# A minibinder on the loops of a DUF2505 protein

The surface this binder covers is mostly loop. One loop displays a greasy run of leucine, proline and leucine, another offers a lysine and a proline, and a nearby helix adds a threonine and a phenylalanine. The patch belongs to a DUF2505 domain-containing protein from Actinomycetes, and the sequence here may be just one domain of it.

Target: MMWGMRFRHELHYDAAPAAVFEMLADAAFREAACAAQDVISAEVTLERDGNGFTLSVDQEQRTDDLPSFARTFAGASTRAIQRETWTDTTGGTLQIDTPGKPSTLKGTITLRPEGSGTVEIVELEIKVKLPLIGGKLEHLLADKVTAGMDAEHGVGVEYLAGR

The binder is a helical minibinder of 68 residues.

Starting design: SGAVEKYYMLMAEFYNHPENLDKIAELLEKLDEDDVIEDLRARGGSDDDIELFKEQIEMVKKKIEESQ

This is the structural model for those sequences.
């Protein structure tokens, strides 16, 4: 399919999957992760539900670090709403919406044991609905998502070390 | 600038300033849809690119009509 890019990123933690899950289900962690990402504002809503949780992170993101071709479509800032739904401790769905913009990101988060630690696997399909330049914008979005996840990972390492 | 550039400028205004309906309508009126399709094809645009362009233009037209 011409529209869309497949994205995969792995985050490695030296902690058991149960500890990583509890970190991800902690609103304080999610707030710290947002603070580590250079965003204009963020609002975190997290609700425990059965053996899982739901998360909404409503962010206003800077666009001043984007190349000029991307800034034309992104504007002065971009609102991004990250939603996660976890029905158990092994994984959940992930969606990032950008209201009014031609981009969508959808996929999954999975936690797997890795020795005495955990690998968090994020897989997304990234789509930008713009003829010809959509692919370049998809690649740029993938880079932004990676940077955000790597910032979250840094917070997570400190969180888990301080337990 | 070319026809594709006029289309991109319309869509940029629509995405960034959807409230500026007069400007959006002005940009849409100056756009020749057949010229954009030909320009997209000349730049290697696929049938999917053409359909997306048509869908986007209909979305803009609908927004303008709903505001009247």

The binder's helix 1 lies across target T72, F73, K101 and P102 and reaches P131 and I133. Helices 3 and 4 meet the target loop from K129 to L132, and helix 4 also touches the target's N-terminal end.

Every structure and every shift in binding described here comes from computation, not from measurement. Each mutant is compared with the parent sequence, meaning the best design up to that point, and all mutations are in the binder.

## L40→I

What happens if L40, in helix 3, becomes its isomer isoleucine? Computed binding goes up, and I40 enters the parent sequence.

Both side chains rest against target L132, but isoleucine branches closer to the backbone. New contacts appear elsewhere: binder V4 with target L132, binder Y15 with target L130, and binder D48 with target M2. The altered shape may let the whole binder settle more snugly.

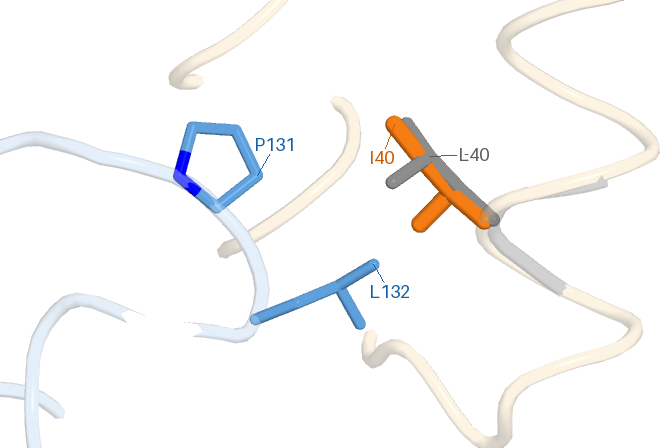
L40→I beside target P131 and L132, with the old side chain in gray, the new one in orange and target residues in blue. In every panel, a dashed line is a polar contact in that particular model; a bond that most other predictions lack is treated as absent in the text.

## D49→R

Can arginine stand in for D49 in helix 4? Predicted binding is far weaker, so aspartate stays.

D49 lies against target P131 and L132 and hydrogen-bonds to the L132 backbone. The mutant cannot be placed reliably on the target, leaving no new contacts to inspect. A long, positive side chain plausibly fits badly where a short, negative one sits so close to the loop.

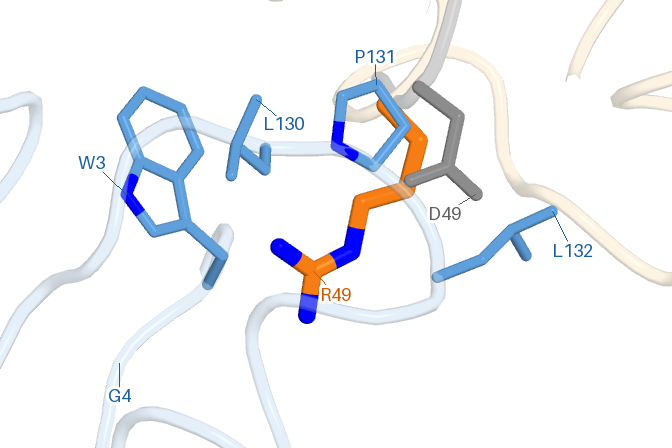
D49→R with target W3 and the loop residues L130, P131 and L132.

## N16→W

How does the binder fare with tryptophan in place of N16, in helix 1? It is a much poorer predicted binder, and the mutation is dropped.

The small amide of N16 hydrogen-bonds to target K101 and to the backbone of T72 and G75. With tryptophan, no trustworthy bound arrangement emerges. Its bulky ring system probably cannot reproduce those bonds in the space available.

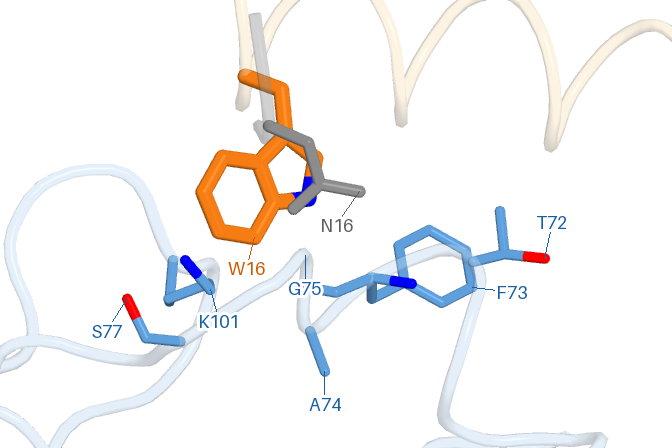
N16→W near target T72, F73, G75 and K101.

## Y15→F

What does removing the hydroxyl from Y15, also in helix 1, do? The modelled interface improves, and F15 is carried forward alongside I40.

Either ring touches target F73, K101, P102 and L130, so the contacts alone do not explain the gain. One possibility is that these largely nonpolar surroundings suit a plain ring, since burying a hydroxyl costs energy unless it finds a partner.

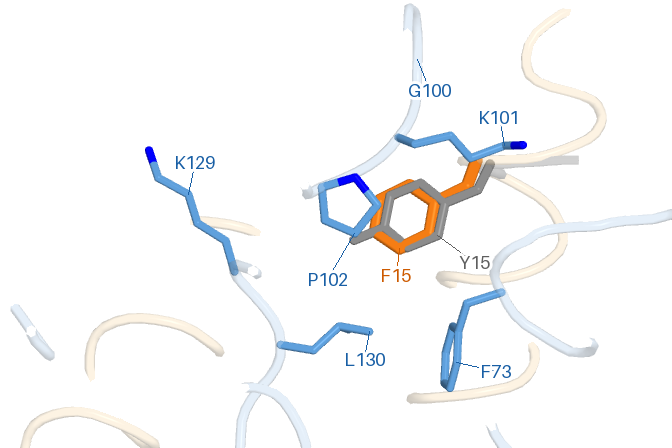
Y15→F among target F73, K101, P102 and L130.

## D48→S

Does it matter if D48, in helix 4, shrinks to an uncharged serine? Computed binding hardly moves, and the parent sequence keeps D48.

Aspartate leans on target M1 and M2, whereas serine only grazes M1. Giving up that contact at no evident cost suggests that the tip of the target chain contributes little.

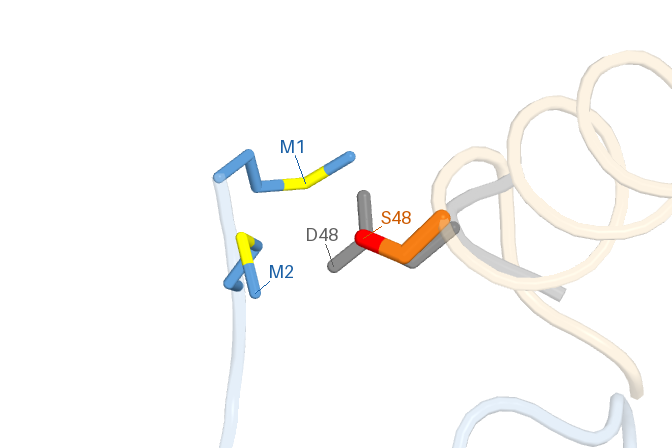
D48→S next to target M1 and M2.

## L52→D

What if the hydrophobic L52 in helix 4 becomes a charged aspartate? The mutation is predicted to be harmless, but it offers no advantage and is not kept.

Leucine contacts target K129, L130 and P131. Aspartate retains K129 and P131, loses L130, and forms a salt bridge with target K127. Binder E55 also pairs with target K129, and binder I40 reaches target P131. The new interactions may roughly repay the lost hydrophobic contact.

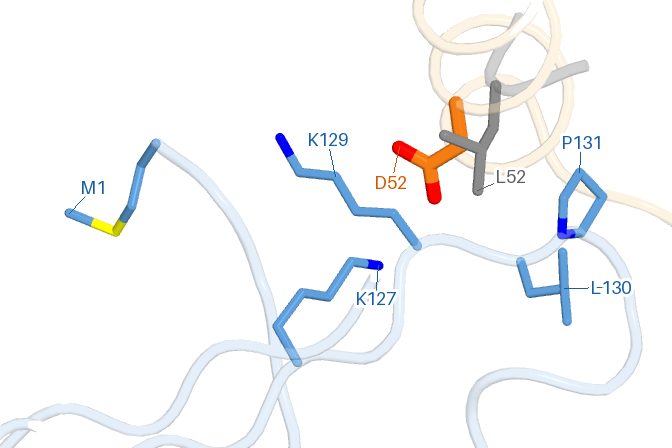
L52→D with target K127, K129, L130 and P131.

## L52→W

And what if the same position takes a large aromatic ring? Predicted binding is about as strong as before, so L52 remains.

Tryptophan covers the same target residues as leucine, K129, L130 and P131, while binder I40 again picks up target P131. Since leucine, aspartate and tryptophan perform alike, position 52 probably lies at an open, forgiving edge of the interface.

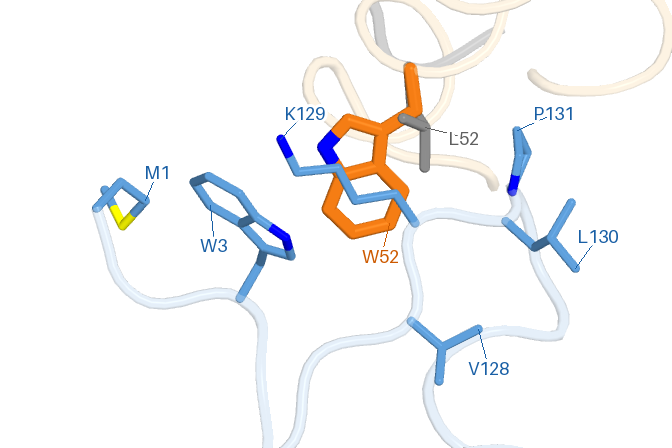
L52→W with target W3, K129, L130 and P131.

## D49→A

What comes of trimming D49 to alanine? The modelled interface neither improves nor deteriorates appreciably, and the parent sequence stands.

Alanine still touches target P131 but cannot make aspartate's hydrogen bond to the L132 backbone. Meanwhile, binder Y8 gains a bond to the backbone of target I133, which may compensate. The aspartate is thus dispensable here, implying that arginine's trouble comes from its bulk or positive charge.

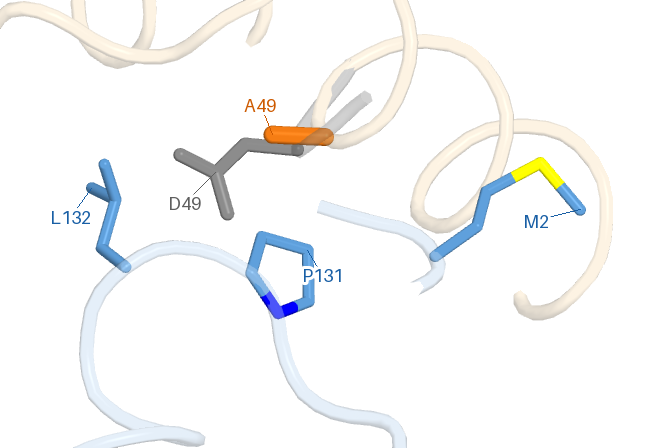
D49→A near target M2, P131 and L132.

## Y8→E

How does glutamate perform in place of Y8, in helix 1? Computed binding goes down sharply, and tyrosine is retained.

Y8 ties separate parts of the target together, pressing on F73 and I133 while hydrogen-bonding to the P131 backbone. Glutamate keeps only the F73 contact. The likely problem is that it offers neither a broad nonpolar face nor a hydrogen-bond donor, and brings a charge to a greasy patch.

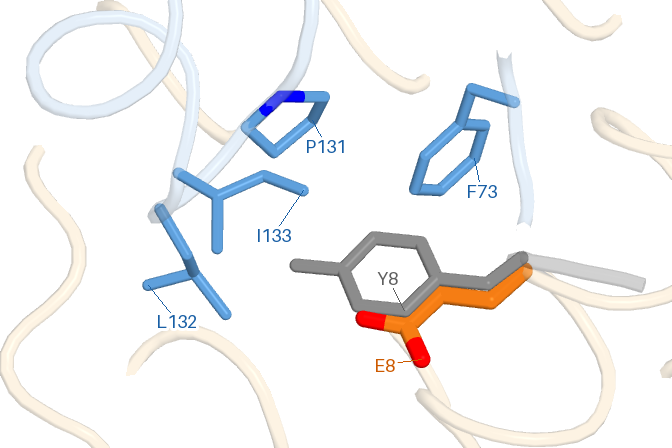
Y8→E with target F73, P131, L132 and I133.

## I40→W

What follows when I40 grows into tryptophan? The modelled interface deteriorates badly, so isoleucine holds its place.

Tryptophan touches target P131 as well as L132, isoleucine's partner, but binder V4 loses its own contact with L132. The large ring may disturb the way the binder closes around that leucine. Reaching more of the target from one position does not guarantee a better overall fit.

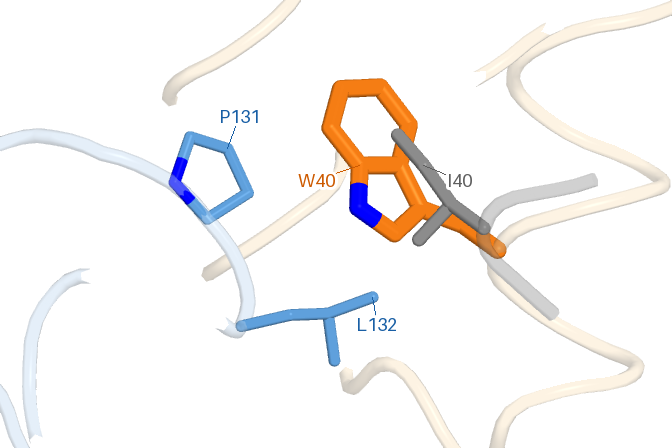
I40→W beside target P131 and L132.

## N16→Y

Can tyrosine, with its polar hydroxyl, take over from N16? This mutation is predicted to be very harmful and is discarded.

In the parent sequence, N16 hydrogen-bonds to target K101 and the T72 backbone. Tyrosine makes neither bond and merely brushes target G100, while binder F15 comes away from target K101 and L130. Together with the tryptophan mutant, this suggests that a big ring here both sacrifices polar bonds and unseats the surrounding interface.

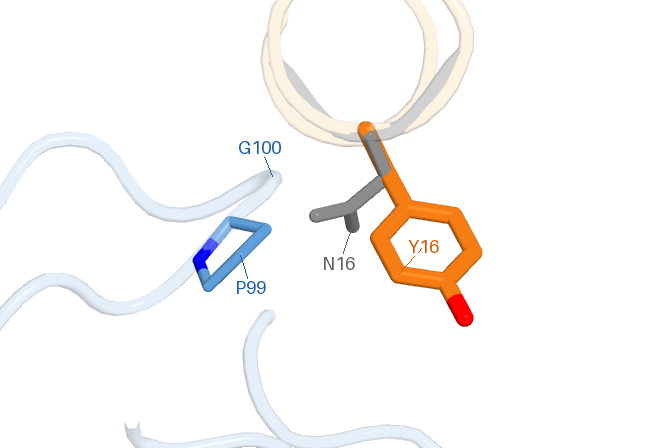
N16→Y near target P99 and G100, with the old binder superimposed on the new pose.

## Y8→I

What if Y8 gives way to the purely hydrophobic isoleucine? The mutant is a far poorer predicted binder, and Y8 stays.

No dependable complex is obtained, so we cannot see what becomes of tyrosine's contacts with target F73, I133 and the P131 backbone. With glutamate and isoleucine both so costly, the position appears to need tyrosine's ring, its hydroxyl or both. These mutants do not separate the two.

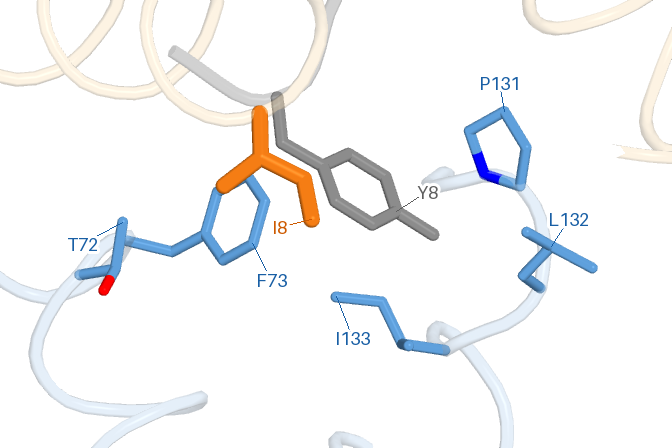
Y8→I with target T72, F73, P131 and I133.

## D48→E

Does lengthening D48 to glutamate, with the charge preserved, make a difference? Predicted binding is essentially unchanged, and the mutation is not adopted.

Aspartate touches target M1 and M2, while glutamate finds no lasting partner. As with serine, the contact fades without penalty, which supports reading position 48 as peripheral.

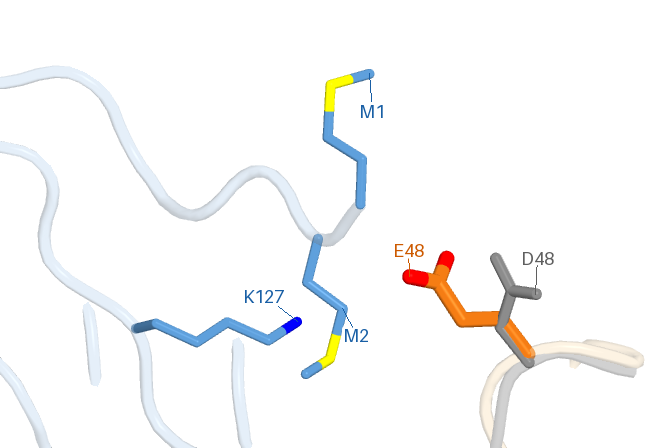
D48→E near target M1, M2 and K127.

## E13→A

What is the effect of replacing E13, in helix 1, with alanine? Computed binding stays level, leaving the parent sequence as it is.

Neither residue keeps up a contact with the target. Although this helix supplies much of the interface, its side chains point in different directions, and this one seems to lie outside the binding face.

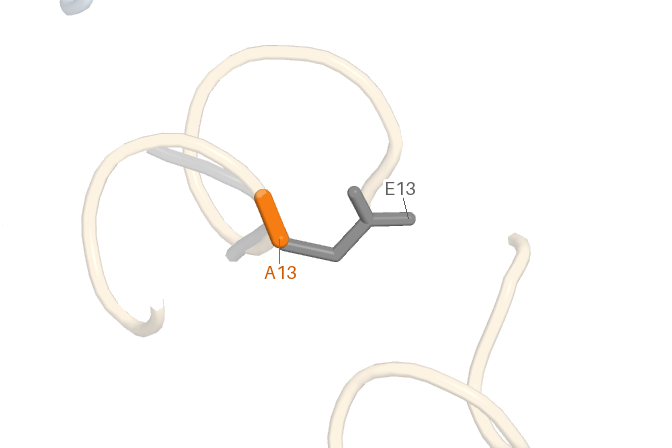
E13→A, with no target residue near enough to draw.

## Y7→F

How does the design respond when Y7, in helix 1, loses its hydroxyl? Predicted binding is stronger, and F7 joins I40 and F15 in the parent sequence.

Both rings lie against target P131, so no change of partner accounts for the result. Aromatic faces pair well with proline rings, and phenylalanine may preserve that pairing while being easier to remove from water.

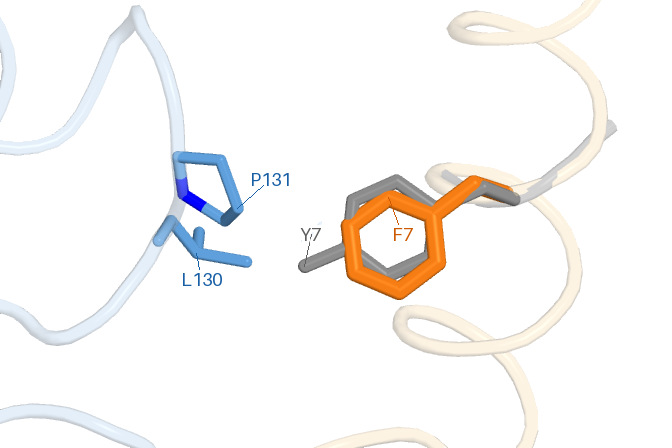
Y7→F beside target L130 and P131.

## S67→A

What about alanine for S67, near the end of helix 4? The mutation is predicted to be neutral, and serine is kept.

Neither side chain engages the target in any sustained way. Alanine generally favors helices more than serine does, but any such benefit does not show in computed binding.

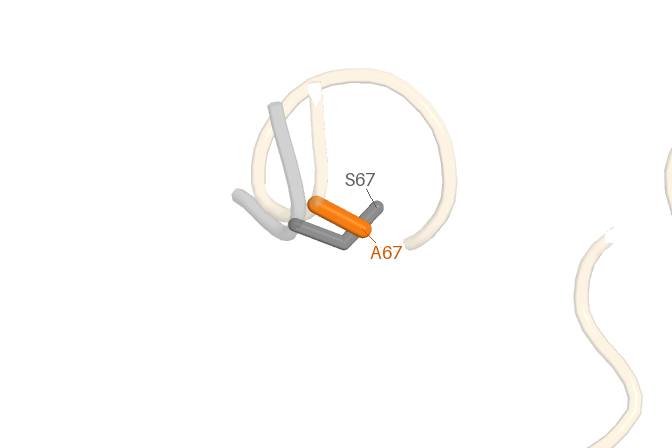
S67→A, with no target residue within drawing range.

## Y7→F/Y15→F/L40→I

Where does this leave us? The best design overall carries Y7→F/Y15→F/L40→I. Each mutation is conservative, yet together they give a far better predicted binder than the starting design, with a confidently modelled interface.

Final design: SGAVEKFYMLMAEFFNHPENLDKIAELLEKLDEDDVIEDIRARGGSDDDIELFKEQIEMVKKKIEESQ

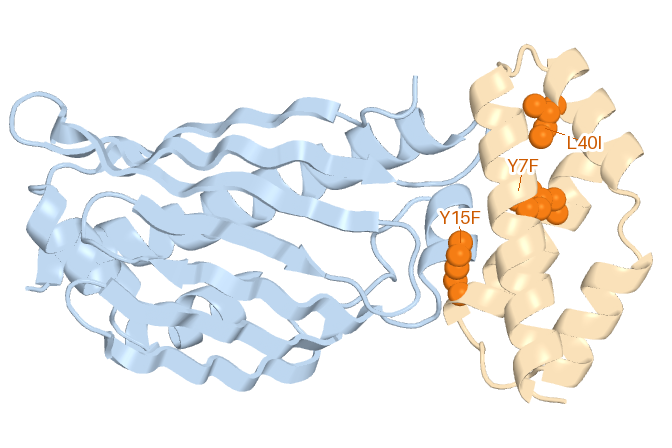
The whole final complex, with the target in pale blue, the binder in pale orange and the mutated side chains F7, F15 and I40 as orange spheres.

## What this target wants from a binder

The predictions favor well-fitted hydrophobic cover for target F73 and the stretch from L130 to I133, supported by hydrogen bonds to the target's backbone. Binder helix 1 appears to carry much of the interface. It does best with tyrosine at position 8, spanning target F73 and I133 and bonding to the P131 backbone, and with a compact, polar asparagine at 16, bonding to target T72, G75 and K101. At binder positions 7 and 15, where tyrosine makes no hydrogen bond to the target, phenylalanine is preferred. At 40, a medium-sized isoleucine is favored, sharing target L132 with binder V4 and R43.

Binder positions 13, 48, 52 and 67 tolerate the substitutions tried, and 49 accepts either aspartate or alanine. Binder V4, A12, R43 and Q56 touch the target, but their importance is untested. What the predictions advise against is a large aromatic at 16, tryptophan at 40, arginine at 49, and trading Y8 for glutamate or isoleucine.